# Nanobody edits against a Desulfuromonadales cytochrome c

A histidine from the CXXCH motif, the heme attachment signature of c-type cytochromes, marks the site examined here. The target is cytochrome c from Desulfuromonadales, possibly one domain of it, and the binder is a 121-residue nanobody. All structures and outcomes are computational predictions, with no experimental confirmation.

Target sequence: MNKSILFFSLFFLLAVQGQANEAPSLSLGKTLFESTELGSKGKSCQTCHSQGKGLDMIGDFNDEELKDIINACLRDALGGKLISVESQEMVALLAYVRKFQKR

Starting nanobody: QVQLVESGGGLVQAGGSLRLSCAASGRTRSIYAMGWFRQAPGKEREFVAVVGIFSDWTDYAHSVKGRFTISRDNAKNTVYLQMNSLKPEDTAVYYCAVTTYRSVNSEPDYWGQGTQVTVSS

This is the structural model for those sequences.
Amino acid sequence: MNKSILFFSLFFLLAVQGQANEAPSLSLGKTLFESTELGSKGKSCQTCHSQGKGLDMIGDFNDEELKDIINACLRDALGGKLISVESQEMVALLAYVRKFQKR
Amino acid sequence: QVQLVESGGGLVQAGGSLRLSCAASGRTRSIYAMGWFRQAPGKEREFVAVVGIFSDWTDYAHSVKGRFTISRDNAKNTVYLQMNSLKPEDTAVYYCAVTTYRSVNSEPDYWGQGTQVTVSS
């Protein structure tokens, strides 16, 4: 007669409370915007865009278009690598950059 | 598509100045950068200058730094190349070029037909 009742360890309790999408981190976005380490040229987004210079019209672009523009600037202006458009870093940077739009 | 129309080329004496213009039309909201290339007879086309549409980011070929200035008027979708202290070596066809934010490799996506600049000694 098989009595294969074993203790099931209930200690797989994953205290997972943060399954909801988190709001973009403006603190991370600011850090990335000011970082000179995103590329090879020793420049940051802030080097060219201090106080949001040139960013007032970015409300004309949807999020996907603006992510592509951000990646073009990373590659060409900073000499950096493209950031995945799905990444926490891109989402944070997008949110921070949008703070400068006026339309 | 983006269409580019250059103007301002011509004949000028060494030491003189010219201002080139390039007006963009069509799908201009896709434009990320505008710039100039040139091609002298018997030589390969070479980079001259570029300006970003979203910032004051510019870059220049070493041979023109301090003599040429690129600028833009976003309301007119127009880029300018102010060429000062011209030398006979600057004689070339000057091409306007556009890079869109879709471009993967920073290569221009659209070209103008070119405008001749001739610098006599």

Numbering runs sequentially along each chain and follows no antibody scheme. Besides the motif's H49, the target presents a nonpolar patch of M57, F61 and I69, and a helical stretch containing A72, R75, D76 and A77. At the start, the binder's R29, F54 and Y101 gather around target F61, while its Y32, W57 and CDR3 residues meet the helical stretch. Each design is built on the running best and compared with it.

## S106R

Binder S106, in CDR3, hydrogen-bonds to target R75 and D76. Replacing it with arginine leaves the ranking about the same, and the starting design stays the running best.

R106 packs against both residues, forms a salt bridge with D76 and hydrogen-bonds to the R75 backbone. However, it also places a positive charge near R75, and binder Y101 loses its hydrogen bond to target E65. The gains and losses probably cancel.

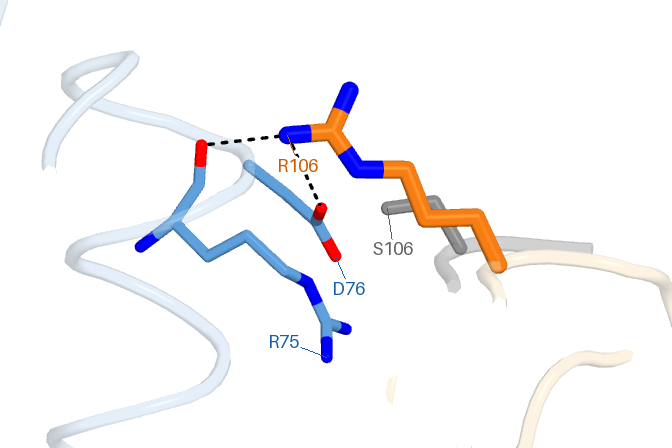
S106R is shown with target R75 and D76, with the old side chain in gray, the new one in orange and target residues in blue. The close-ups each come from a single predicted structure, whose polar contacts are dashed; the description keeps to bonds found in a majority of the models.

## Y32S

In CDR1, binder Y32 packs against target A72, C73 and D76 and hydrogen-bonds to the A72 backbone. A serine here is predicted to strengthen binding, so Y32S enters the running best.

S32 only grazes A72, and the contacts alone do not explain the gain. One possibility is that the bulky ring keeps the neighboring loops from settling against the helix.

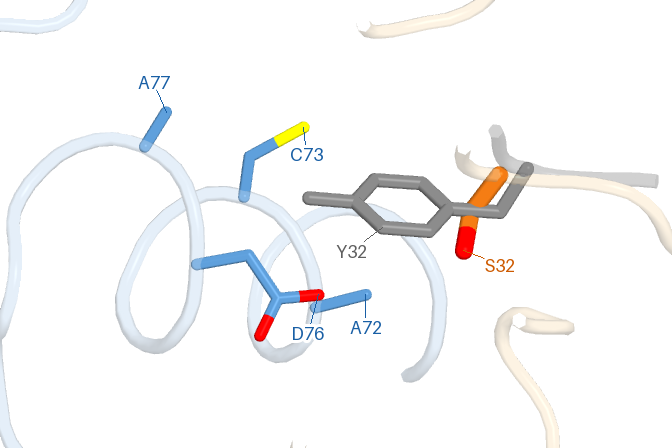
Y32S is shown with target A72, C73, D76 and A77.

## S106G

In the running best, binder S106 hydrogen-bonds to target D76. Removing its side chain with S106G is predicted to be harmless but brings no gain, and the edit is not kept.

G106 makes only slight contact with R75 and D76, and binder N105 loses the backbone hydrogen bond it now makes to R75. Neither lost bond appears essential.

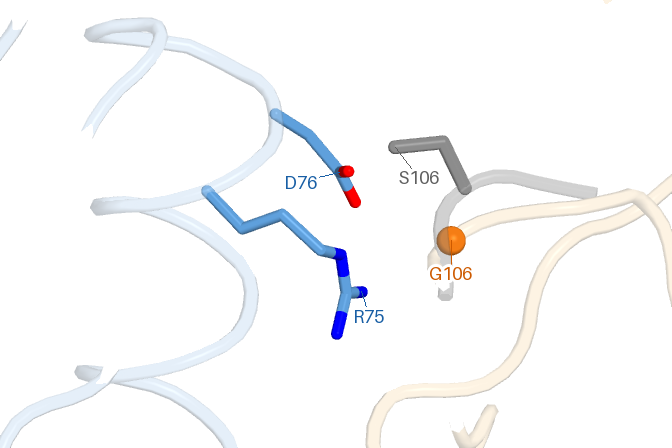
S106G is shown with target R75 and D76.

## W57L

Binder W57, in CDR2, lies against target D76 and A77. The leucine variant ranks far worse and is discarded.

The calculation finds no reliable placement for this design, so new contacts cannot be assigned. Leucine is hydrophobic, but it probably cannot replace the broad, flat surface of the indole ring.

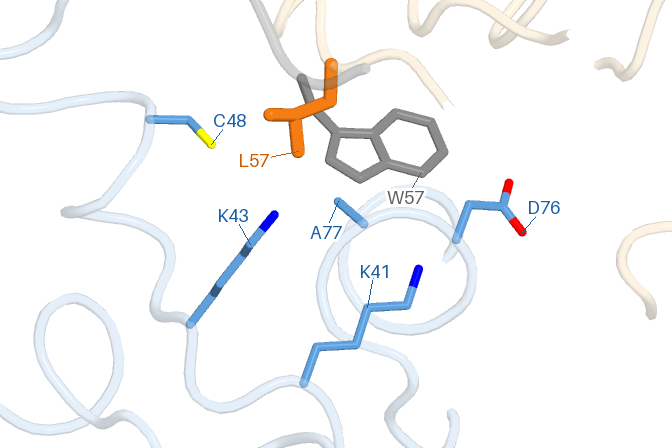
W57L is shown with target K41, K43, C48, D76 and A77.

## W57R, N105D and S106W

This design changes binder W57, which packs on target D76 and A77; N105, whose backbone bonds to target R75; and S106, which bonds to D76. The combination is strongly disfavored by the calculation, and none of it is carried forward.

The binding mode becomes uncertain. Losing W57 could be enough, given the leucine result, but the added charges and the bulk at position 106 may also contribute.

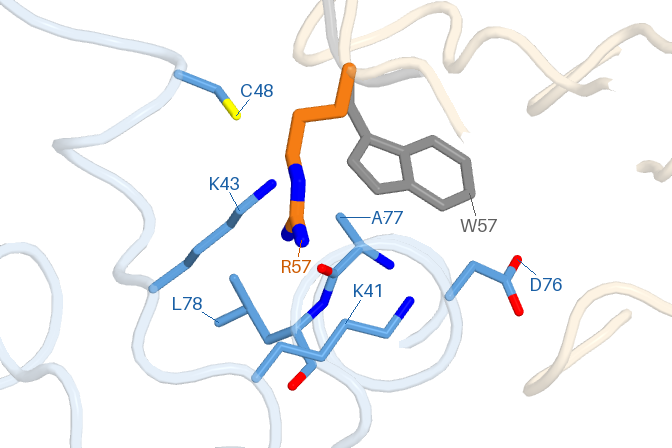
W57R is shown with target K41, K43, C48, D76, A77 and L78, with the variant laid onto the earlier design's pose.

## W57M

Methionine, a long and flexible side chain, replaces the binder tryptophan that covers target D76 and A77. The edit is predicted to weaken binding greatly, and W57 stays.

Again the model cannot place the nanobody with confidence. Together with W57L, this suggests that hydrophobicity is insufficient and that the size and rigid shape of tryptophan matter.

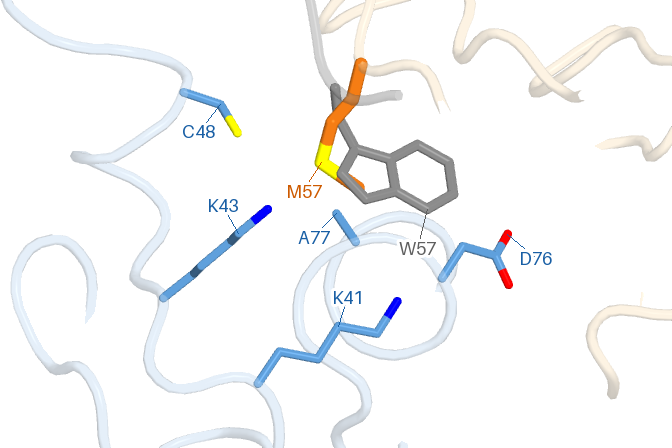
W57M is shown with target K41, K43, C48, D76 and A77.

## D56T, Y101N and S106Y

Before these edits, binder D56 forms a salt bridge with target K53, Y101 packs against target F61, D68 and I69, and S106 hydrogen-bonds to target D76. The design ranks far lower and is dropped.

No dependable complex emerges. The small, polar asparagine at 101 is a plausible cause, since it offers little cover for F61 and I69, but its effect cannot be separated from those of the other edits.

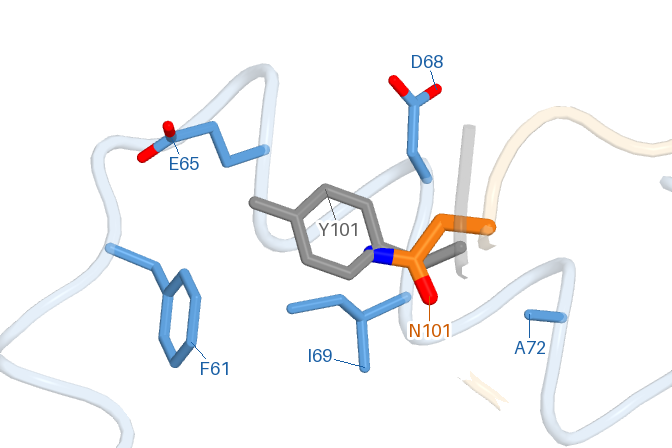
Y101N is shown with target F61, E65, D68, I69 and A72.

## S55A

Binder S55, in CDR2, rests against target H49. The calculation favors alanine, and S55A joins Y32S in the running best.

A55 makes light contact with C48 and H49. A methyl group may suit this spot better than a hydroxyl that has no hydrogen-bond partner on the target, although the contacts do not establish this. Binder D56 also loses its salt bridge to target K53, which therefore seems dispensable.

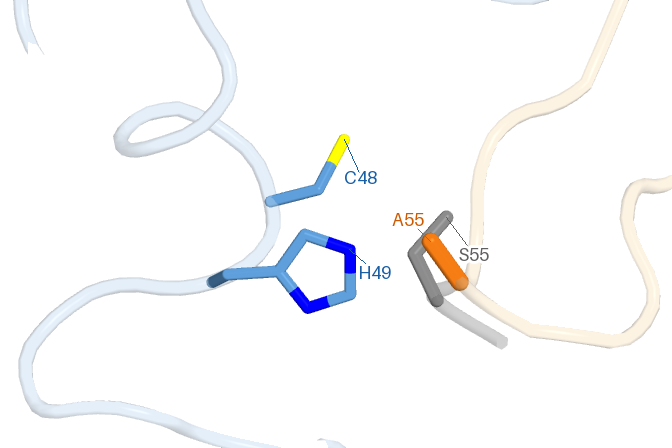
S55A is shown with target C48 and H49.

## S106G on the S55A background

Binder S106 still hydrogen-bonds to target D76 when glycine is tried again. Predicted binding is essentially unchanged, and the running best keeps its serine.

As before, G106 only brushes R75 and D76, and the backbone bond from binder N105 to R75 disappears. The repeat supports the view that these bonds add little overall.

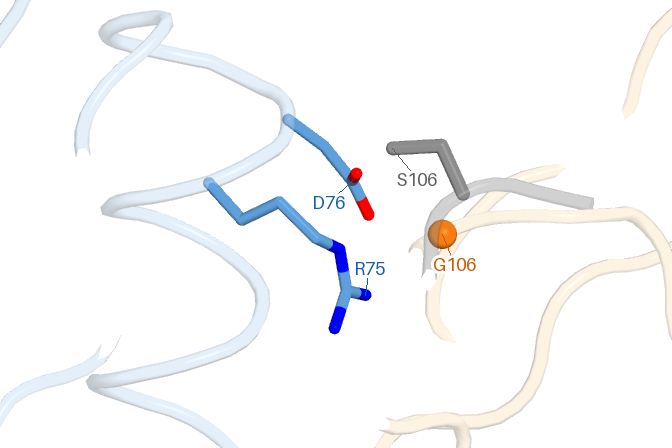
S106G is shown with target R75 and D76.

## N105T

Binder N105, in CDR3, hydrogen-bonds to target R75 through its backbone. With threonine in its place, the design ranks level with the running best and is not adopted.

T105 keeps the same bond, and binder Y101 gains packing against target E65. A contact made by the main chain can survive a change of side chain, which probably explains the tolerance.

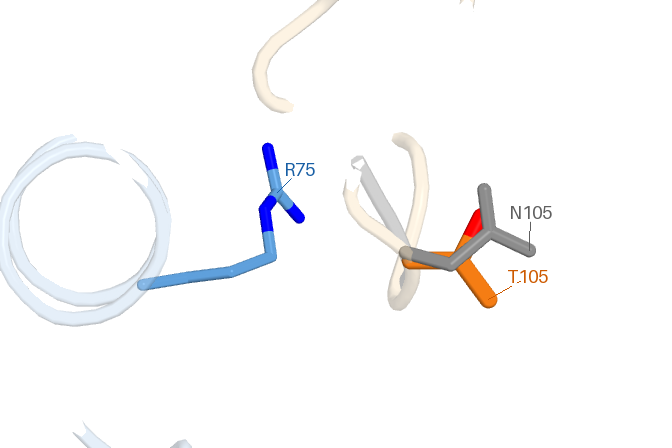
N105T is shown with target R75.

## A33K

Binder A33, in CDR1, has no stable contact with the target. Lengthening it to lysine is predicted to be helpful, and the edit is carried forward.

K33 packs against target D76 and forms a salt bridge with it. Binder A55 now packs on target C48, and Y101 on target E65. The likely benefit is a complementary charge supplied from a previously unused position. R106 also reached D76, without a net gain, but it brought its charge close to R75.

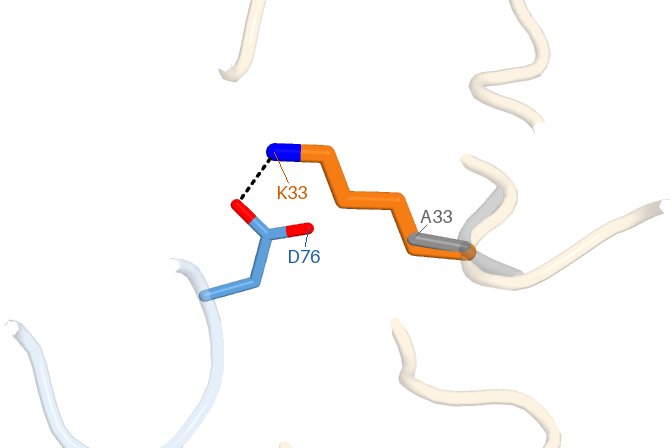
A33K is shown with target D76.

## S32P

Binder S32 lies in slight contact with target A72 and D76. Proline at this position is predicted to be very harmful, so serine is retained.

P32 packs on A72, and binder F54 gains contacts with target L55 and I58. Meanwhile, binder R29 loses its packing on target F61, A55 on C48, and Y101 on E65. Proline restricts the backbone and lacks an amide hydrogen, so it may reshape CDR1 and shift the whole interface.

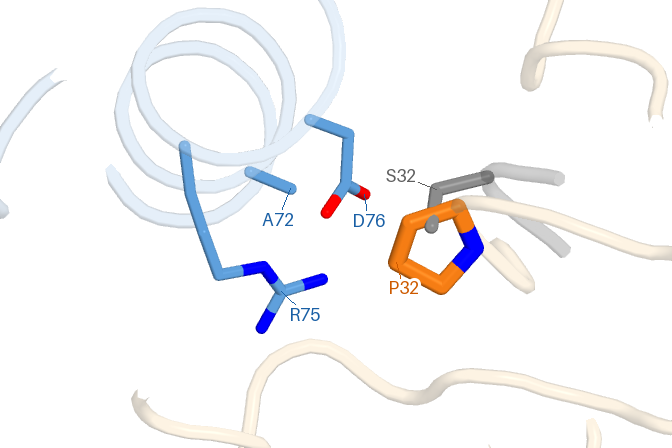
S32P is shown with target A72, R75 and D76.

## T99Y

In CDR3, binder T99 just reaches target R75. The tyrosine variant ranks worse, leaving the running best unchanged.

Despite its size, Y99 finds no lasting target contact. The hydrogen bonds from binder N105 to R75 and from S106 to D76 are also lost. Since S106G loses the same bonds harmlessly, the cost more likely comes from the ring disturbing the loop.

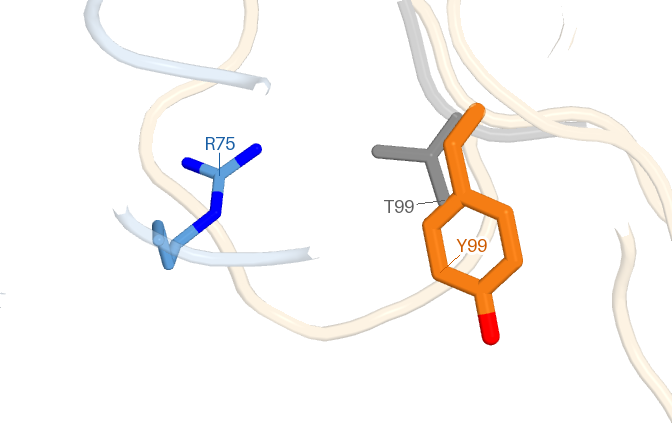
T99Y is shown with target R75.

## I53V, V104L and S106G

Binder I53, in CDR2, makes no consistent target contact, V104 lightly touches target R75 and L82, and S106 hydrogen-bonds to target D76. Together, the three edits rank higher, and all pass into the running best.

V53 remains off the interface, L104 keeps the same light contacts, and G106 only skims R75 and D76. Binder N105 loses its backbone bond to R75. These contacts do not account for the improvement. S106G alone was neutral on earlier backgrounds, but no single edit can be credited here.

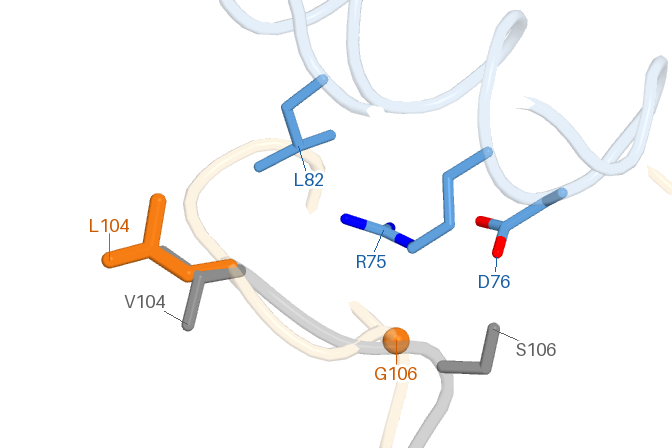
S106G and V104L are shown with target R75, D76 and L82.

## G106E

Binder G106 has only marginal contact with target R75 and D76. Introducing glutamate is predicted to weaken binding, and glycine stays.

E106 packs against R75, and binder N105 regains its backbone bond, but the new carboxylate sits close to D76. Repulsion between the two acids is the likely cost. Because R75 and D76 are adjacent, either charge at position 106 meets a like charge, which also fits the lack of gain from arginine.

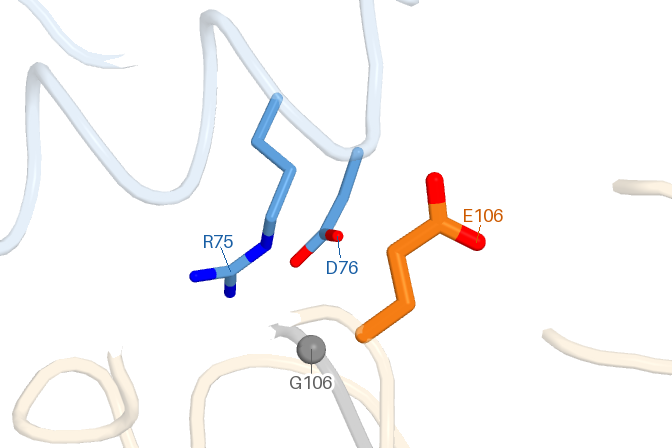
G106E is shown with target R75 and D76.

## F54L

Binder F54, in CDR2, packs against target M57, F61 and I69. The design with leucine ranks far worse and is not kept.

L54 retains the contact with M57 but loses F61 and I69. The smaller, branched side chain apparently cannot span the patch that the phenyl ring covers.

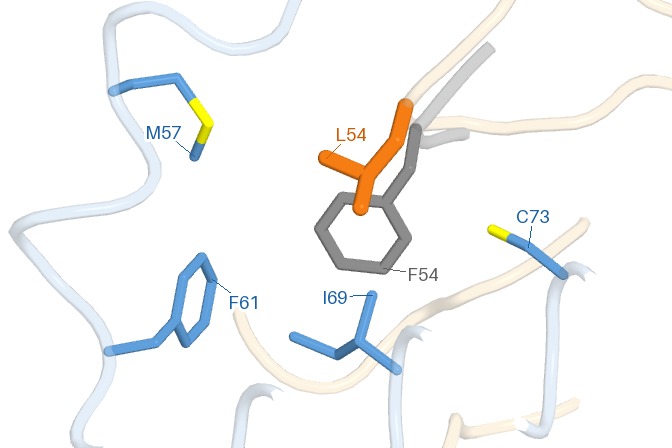
F54L is shown with target M57, F61, I69 and C73.

## The best design

The best design overall carries Y32S, A33K, I53V, S55A, V104L and S106G. It ranks far better than the starting nanobody, and its interface is predicted with confidence.

Final nanobody: QVQLVESGGGLVQAGGSLRLSCAASGRTRSISKMGWFRQAPGKEREFVAVVGVFADWTDYAHSVKGRFTISRDNAKNTVYLQMNSLKPEDTAVYYCAVTTYRSLNGEPDYWGQGTQVTVSS

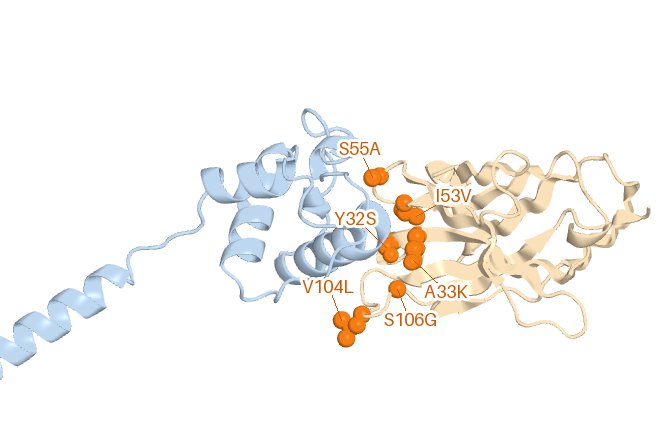
The whole final complex is shown with the target in pale blue, the binder in pale orange and the side chains that differ from the start as orange spheres.

## What the predictions favor for this target

The predictions favor an interface carried by aromatic side chains: binder F54 across target M57, F61 and I69, and W57 over target D76 and A77. Binder Y101 packs on target E65, D68 and I69 and hydrogen-bonds to E65, although it is never edited alone. Binder R29 adds packing on target F61 and a hydrogen bond to the D60 backbone, and the backbone of binder S103 bonds to target R75.

Around this core, the calculation prefers a lysine at binder position 33 to pair with target D76, a small serine at 32, and an alanine at 55 beside target C48. Position 105 tolerates threonine, and 106 accepts serine, glycine or arginine. The edits to avoid, by these predictions, are nonaromatic replacements at 54 or 57, proline at 32, a bulky ring at 99, and an acidic side chain at 106 next to target D76.